# A minibinder against a Wirthbacteria four-helix bundle protein

The binder covers a helical face of a four-helix bundle protein from Candidatus Wirthbacteria, along with the target's N-terminal segment and C-terminal tail. This surface mixes hydrophobic and charged side chains. All structures here are computed models, and every outcome is predicted from them rather than measured.

Target sequence: MSYPQFEDLKVWQKARELTVATATVLVSCVDDRIRDQLQRDSLTILNNIAKGYERKGSHEFDRFLYIARGYCGEYKSTLYVAEDLRCISVEQRTALYETCTDIAKMLSGLIKHLKEDHAGPAPEVKVVEASAA

Starting binder: MPEFLSPEELQRLVDQLDDVIAQAYGDYYLIVLRRLEEGEATPEQREYLREVQRQFRAAARRRR

Predicted starting complex, target first:
Amino acid sequence: MSYPQFEDLKVWQKARELTVATATVLVSCVDDRIRDQLQRDSLTILNNIAKGYERKGSHEFDRFLYIARGYCGEYKSTLYVAEDLRCISVEQRTALYETCTDIAKMLSGLIKHLKEDHAGPAPEVKVVEASAA
Amino acid sequence: MPEFLSPEELQRLVDQLDDVIAQAYGDYYLIVLRRLEEGEATPEQREYLREVQRQFRAAARRRR
Repeated sequence: MSYPQFEDLKVWQKARELTVATATVLVSCVDDRIRDQLQRDSLTILNNIAKGYERKGSHEFDRFLYIARGYCGEYKSTLYVAEDLRCISVEQRTALYETCTDIAKMLSGLIKHLKEDHAGPAPEVKVVEASAA
Repeated sequence: MPEFLSPEELQRLVDQLDDVIAQAYGDYYLIVLRRLEEGEATPEQREYLREVQRQFRAAARRRR
């Protein structure tokens, strides 16, 4: 498979993992509204990444990535309520929160790259920070 | 002999690094690679692909 597809994006793969983990963790949550909101948020993150990728222009892709990042915030906010209502444990909230945070960081990095591309010549590339030297 | 890393080759290098910053660069590499495959890459974007893959290869060697 040489032509890049949305399935090849690490951020999409991570959002898919979040969606599955959300469904798995919340199987025992008796509060339908909290369960449904977290599941819908996780799917919305995933699908905005895929939908944005399928929109060929780079200006449109970052718009969809901004939407996905916003839903990362909503998801993380709702996790605290799920914990407060005892739908999930503190351990489960922490794990889901960390996964969603990684997704948000990847979205922010990708948005930054797309915005630099819009601004003109390719930016200086720093795949790995040299500070560890 | 392809000039650029395939998505599969890139994924192997990115996975070795296990780093959110590297993952975001890898995803942007794929966006630019798609642009190239569609005939819409600038010379600057083509050079970008070369530099990113060079850095991924160097970083993977340092992790070994």

The binder has 64 residues in three helices. Each mutant is made from, and compared with, the best design so far.

## p.Gln45Arg

With p.Gln45Arg, predicted affinity falls sharply. Gln45, in binder helix 3, hydrogen-bonds to target Asp117. Arginine could in principle pair with that acid, but it only grazes target Ala122, and the binder shifts, separating its Tyr25 from target Lys126.

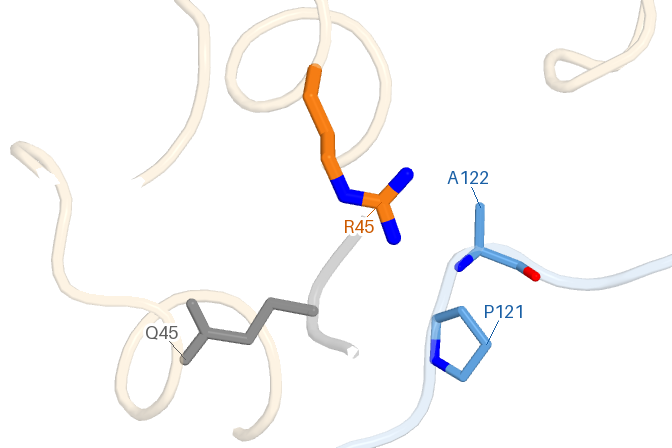
p.Gln45Arg near target Pro121 and Ala122, with the old binder laid onto the new pose, the old side chain gray, the new one orange and target residues blue. Here and below, any dashes link polar atoms that lie close in one sampled model; some don't hold up in repeat predictions, and the text doesn't count them.

## p.Gln11Leu

The p.Gln11Leu mutant ranks about level with the start. In binder helix 1, glutamine skims target Lys10 and Gln13, whereas leucine rests against target Asp8 and Lys10. These charged neighbors may offer a hydrophobic side chain little reward, and the replacement is not kept.

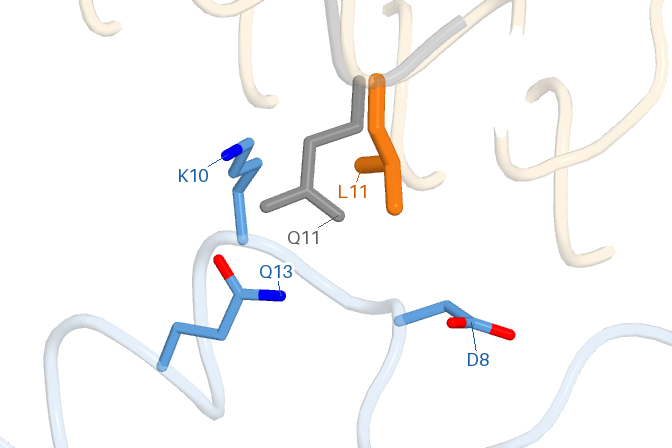
p.Gln11Leu with target Asp8, Lys10 and Gln13.

## p.Ala24Thr, p.Tyr25Ile and p.Gln55Glu

Combining p.Ala24Thr, p.Tyr25Ile and p.Gln55Glu gives a far lower rank. Originally, binder Ala24 sits on target Gly109, while binder Tyr25 and Gln55 hydrogen-bond to the backbone of the target's tail. The mutant cannot be placed reliably, so its contacts are unknown and no single replacement can be blamed.

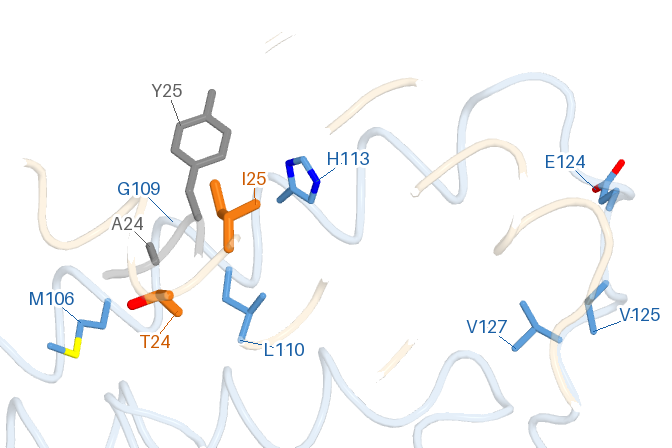
p.Tyr25Ile and p.Ala24Thr with target residues including Gly109, His113 and Val125.

## p.Arg34Leu, p.Arg35His and p.Tyr48Thr

Together, p.Arg34Leu, p.Arg35His and p.Tyr48Thr are predicted to destabilize the complex greatly. In binder helix 2, Leu34 preserves the packing but loses arginine's hydrogen bond to the target Tyr53 backbone, and His35 gives up a salt bridge to target Asp117. Binder Thr48 loses tyrosine's contact with target Val125. Any of these losses could contribute.

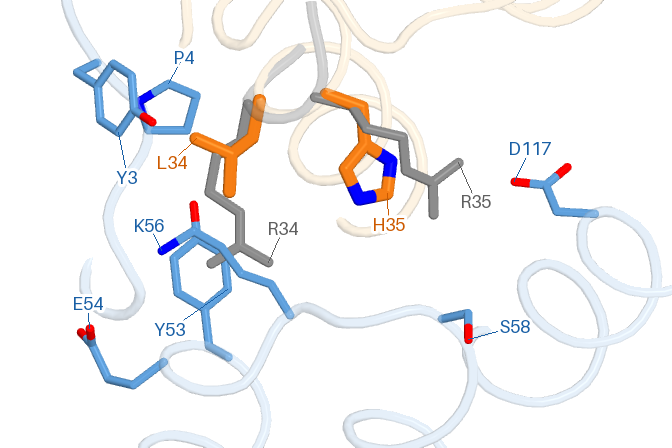
p.Arg34Leu and p.Arg35His with target residues including Tyr53, Lys56 and Asp117.

## p.Val52Pro

Predicted affinity falls steeply with p.Val52Pro. Valine lies against target Val125, but proline makes no lasting contact, and binder Tyr25 also loses part of its hold on the tail. Proline lacks a backbone amide hydrogen and probably distorts binder helix 3.

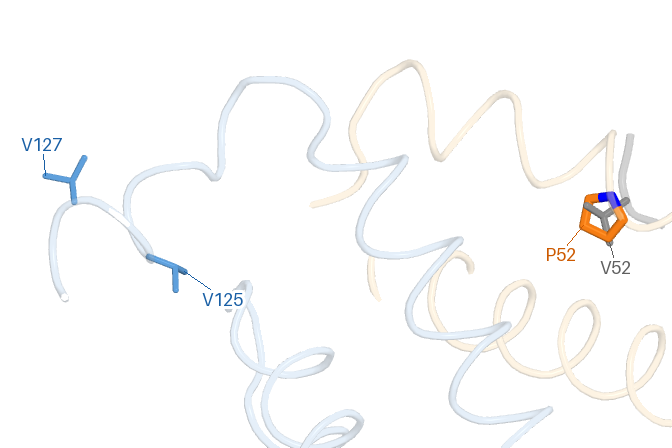
p.Val52Pro with target Val125 and Val127.

## p.Tyr25Ser

The rank hardly moves with p.Tyr25Ser. Serine gives up the ring's packing against target His113 and the tail, but hydrogen-bonds to that histidine and retains the bond to the target Lys126 backbone. A small polar side chain apparently suffices, though the start remains the best design so far.

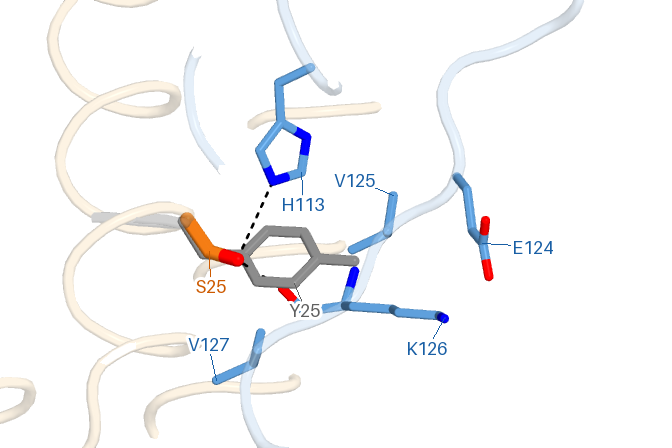
p.Tyr25Ser with target His113 and Glu124 through Val127.

## p.Asp27Gln, p.Leu33Asn and p.Phe56Tyr

The mutant carrying p.Asp27Gln, p.Leu33Asn and p.Phe56Tyr ranks much lower. Beforehand, binder Asp27 hydrogen-bonds to the backbone of target Lys10 and Val11, while binder Leu33 and Phe56 cover target Pro4 and Val127, respectively. No dependable arrangement emerges for the mutant, leaving the individual effects unresolved.

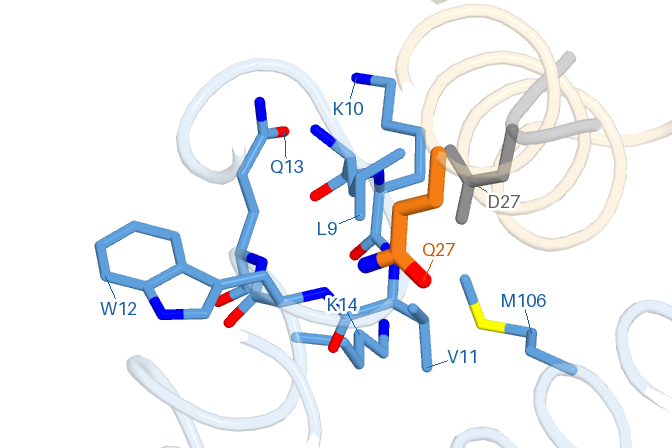
p.Asp27Gln laid onto the earlier design's pose, near target Leu9 through Lys14 and Met106.

## p.Leu17Ala, p.Ile21Asp and p.Ala22Lys

A large fall in predicted affinity follows p.Leu17Ala, p.Ile21Asp and p.Ala22Lys. The original residues, around the turn between binder helices 1 and 2, only brush the target's tail, and their replacements make no stable contact. The cost may be indirect, since binder Tyr25 loses target Lys126 and binder Gln23 loses target Met106.

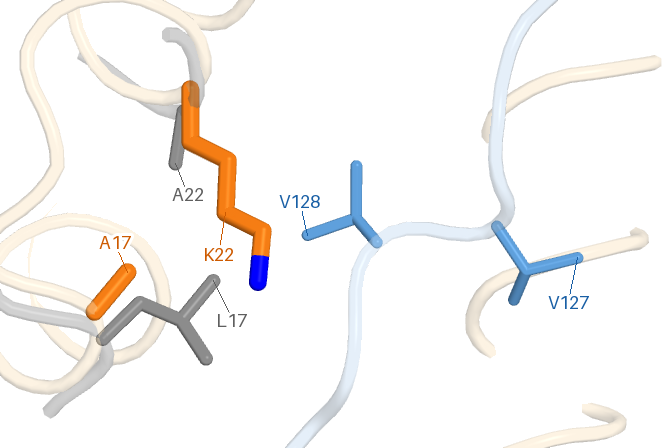
p.Leu17Ala and p.Ala22Lys with target Val127 and Val128.

## p.Asp27Thr

On its own, p.Asp27Thr is predicted to destabilize the complex severely. Aspartate, in binder helix 2, nestles against target Leu9, Lys10 and Leu110, while the threonine mutant has no trustworthy placement. A short carboxylate is well suited to accepting backbone hydrogen bonds, and neutral, branched threonine probably cannot reproduce those to target Lys10 and Val11.

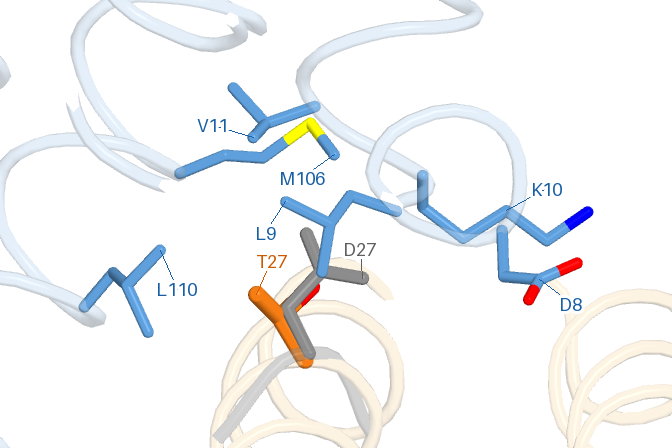
p.Asp27Thr laid onto the earlier design's pose, with target residues including Lys10, Val11 and Leu110.

## p.Leu33Arg, p.Arg35Lys and p.Gln55Glu

With p.Leu33Arg, p.Arg35Lys and p.Gln55Glu, the design ranks far lower. The original residues meet target Pro4, Asp117 and the tail backbone, respectively, but the mutant's position is too uncertain to read. Both mutants containing binder Glu55 fare badly, perhaps because glutamate lacks glutamine's hydrogen-bond donor, although neither isolates it.

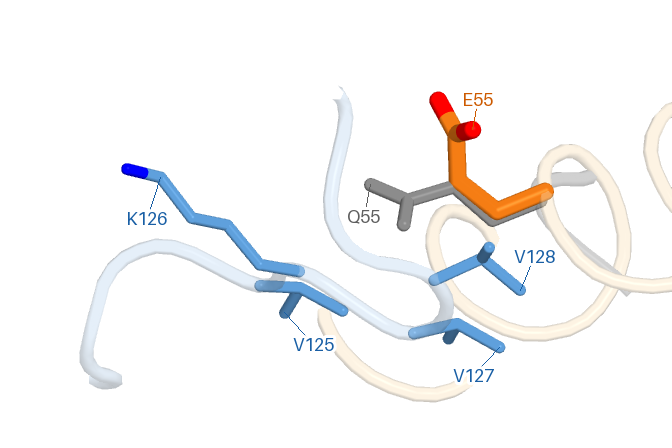
p.Gln55Glu laid onto the earlier design's pose, beside target Val125 through Val128.

## p.Ala24Ile

Predicted affinity rises with p.Ala24Ile. Alanine, in binder helix 2, contacts target Gly109, and isoleucine reaches target Met106 as well. Glycine leaves room on a helix surface, which the larger hydrophobic side chain plausibly fills. This mutant becomes the best design so far.

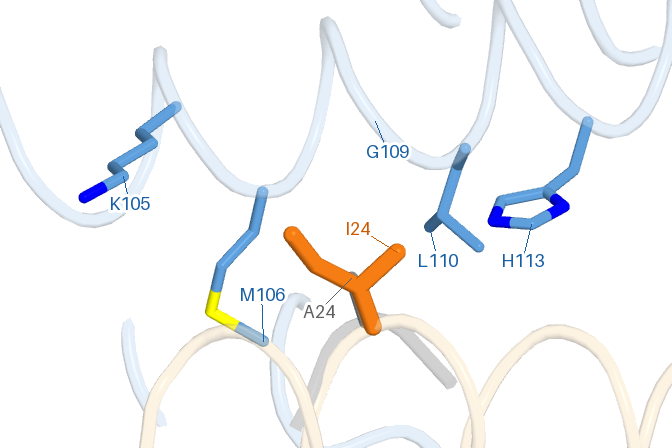
p.Ala24Ile with target residues including Met106, Gly109 and Leu110.

## p.Ala22Gly, p.Tyr28Ala and p.Phe56Tyr

The combination of p.Ala22Gly, p.Tyr28Ala and p.Phe56Tyr ranks far below the best design so far. Binder Gly22 loses a backbone hydrogen bond to target Val127, and the binder's ring at 56 moves from that valine to target Val125. Binder Tyr28 engages target His113, Leu114 and Asp117, whereas alanine scarcely reaches target Leu110 and Leu114. Removing that tyrosine is a plausible but unproven cause.

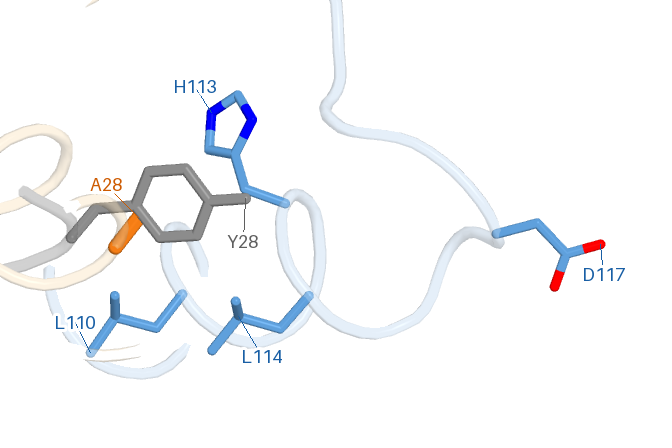
p.Tyr28Ala with target Leu110, His113, Leu114 and Asp117.

## p.Gln23Ala, p.Arg35Lys and p.Glu38Asn

Jointly, p.Gln23Ala, p.Arg35Lys and p.Glu38Asn are predicted to stabilize the complex. Along binder helix 2, Ala23 keeps target Lys10 and adds target Met106. Binder Lys35 forms a salt bridge with target Asp117, where the arginine, in the preceding best design, merely grazes target Ser58. Binder Asn38 preserves the hydrogen bond to target Tyr3. The salt bridge may help, but the gain belongs to the set, and all three carry forward.

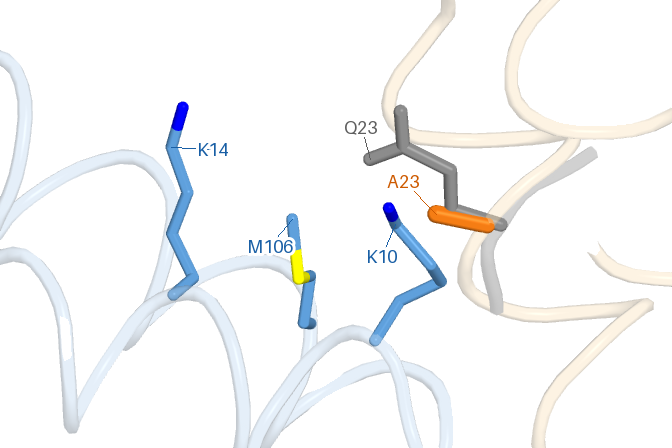
p.Gln23Ala with target Lys10, Lys14 and Met106.

## p.Pro2Ser, p.Asp19Thr and p.Tyr48Trp

Predicted affinity holds about steady with p.Pro2Ser, p.Asp19Thr and p.Tyr48Trp. At two previously unengaged binder loop positions, Ser2 brushes target Met1 and Thr19 meets target Ala130. The binder's ring at 48 trades target Pro123 for Ala122. These peripheral contacts seem to add little overall, and the mutant is set aside.

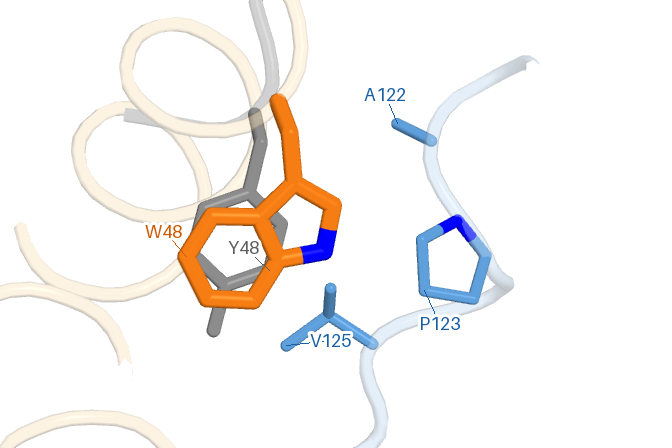
p.Tyr48Trp with target Ala122, Pro123 and Val125.

## p.Glu8Ala, p.Ile21Glu and p.Tyr48Trp

Introducing p.Glu8Ala, p.Ile21Glu and p.Tyr48Trp sends the rank much lower. Binder Ala8 loses glutamate's hydrogen bond to target Ser2, binder Glu21 newly grazes target Pro123, and the ring at 48 leaves that proline for target Ala119 and Gly120. The binder shifts, pulling its Pro7 off the target's N-terminal segment. Both mutants with an acid at binder position 21 fare badly, though always alongside other replacements.

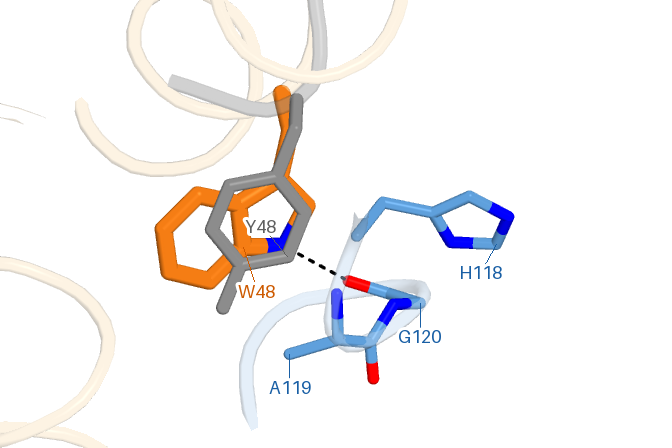
p.Tyr48Trp near target His118, Ala119 and Gly120, with the old binder laid onto the new pose.

## p.Val20Arg, p.Tyr25Thr and p.Tyr48Trp

The mutant with p.Val20Arg, p.Tyr25Thr and p.Tyr48Trp ranks higher. Where valine simply touches target Asp102, binder Arg20 forms a salt bridge and lies along target Met106 and Lys105, despite the lysine's like charge. Binder Thr25 exchanges ring packing on target His113 and Val125 for a hydrogen bond to the target Lys126 backbone.

Binder Trp48 keeps target Pro123, adding a hydrogen bond to its backbone and contact with target Val125. Charge pairing and a better fit to the tail may both contribute. All three replacements are kept.

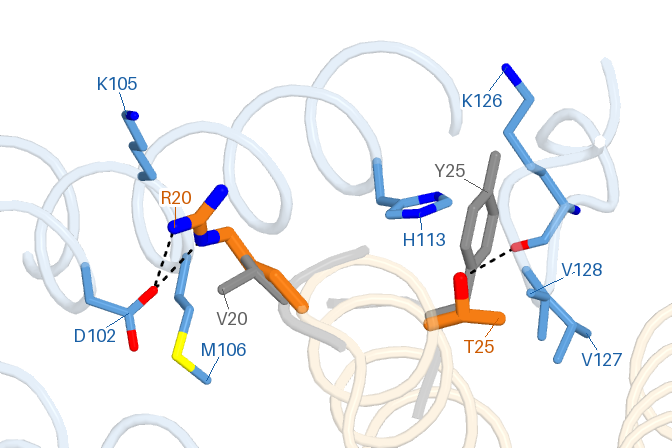
p.Tyr25Thr and p.Val20Arg with target residues including Asp102, Lys105 and Lys126.

## p.Glu8Ala

Alone, p.Glu8Ala leaves predicted affinity essentially unchanged. In this background, neither side chain at this spot in binder helix 1 has a persistent target contact, which fits the result. Glutamate stays.

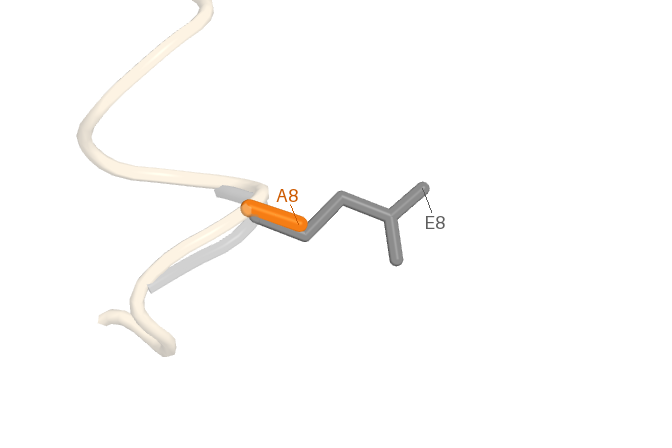
p.Glu8Ala, with no target residue close enough to be drawn.

## p.Tyr28Phe, p.Glu51Met and p.Arg63Gly

After p.Tyr28Phe, p.Glu51Met and p.Arg63Gly, the rank is much the same. Binder Phe28 retains target His113 and Leu114 while losing Pro123, suggesting that the hydroxyl is dispensable here. Binder Met51 loses contact with target Val125, and binder Gly63 loses a glancing touch on target Val128. None is carried forward.

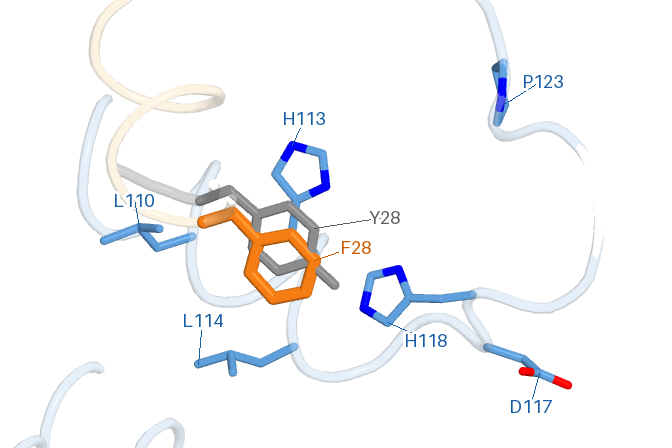
p.Tyr28Phe with target residues including His113, Leu114 and Pro123.

## p.Gly26Phe

Predicted affinity falls with p.Gly26Phe. Glycine, in binder helix 2, has no regular target partner. Phenylalanine leans on target Lys10, while binder Val14 loses its contact with that lysine. The ring may crowd this spot, but other contacts are gained, so the cause is unclear. Glycine is retained.

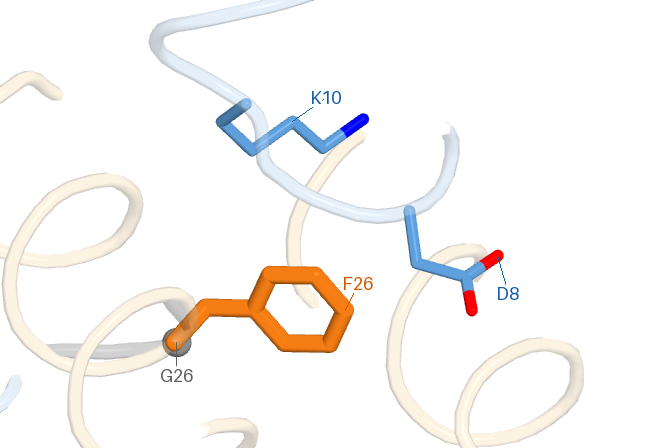
p.Gly26Phe with target Asp8 and Lys10.

## The resulting design

The best design overall carries p.Val20Arg, p.Gln23Ala, p.Ala24Ile, p.Tyr25Thr, p.Arg35Lys, p.Glu38Asn and p.Tyr48Trp. It ranks far higher than the start, and its interface is modeled with confidence.

Final binder: MPEFLSPEELQRLVDQLDDRIAAITGDYYLIVLRKLENGEATPEQREWLREVQRQFRAAARRRR

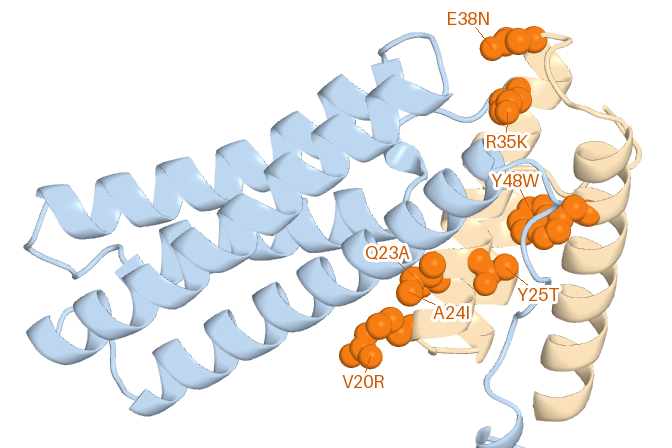
The whole final complex, with the target pale blue, the binder pale orange and side chains that differ from the start as orange spheres.

## What this target wants from a binder

The predictions favor an interface built on binder helix 2. Its clearest requirement is Asp27, bonded to the backbone of target Lys10 and Val11. Nearby, they favor a larger hydrophobic residue such as isoleucine at binder position 24, over target Met106 and Gly109, and apparently an aromatic ring at 28, against target His113 and Leu114. A small hydroxyl side chain is enough at binder position 25.

Support for the flanks comes mostly from combined replacements. The favored design pairs binder Arg20 with target Asp102, binder Lys35 with target Asp117, and binder Arg34 with the target Tyr53 backbone. In binder helix 3, Gln45 also bonds to target Asp117, while binder Trp48, Val52 and Gln55 lie along the tail. The tryptophan's value may depend on its setting, since it appears in higher, level and lower ranking mutants.

The predictions argue against threonine at binder position 27, arginine at 45, proline at 52 and, less strongly, phenylalanine at 26. Acids at 21 or 55 and polar replacements of binder Leu33 are suspect, although none is tested alone.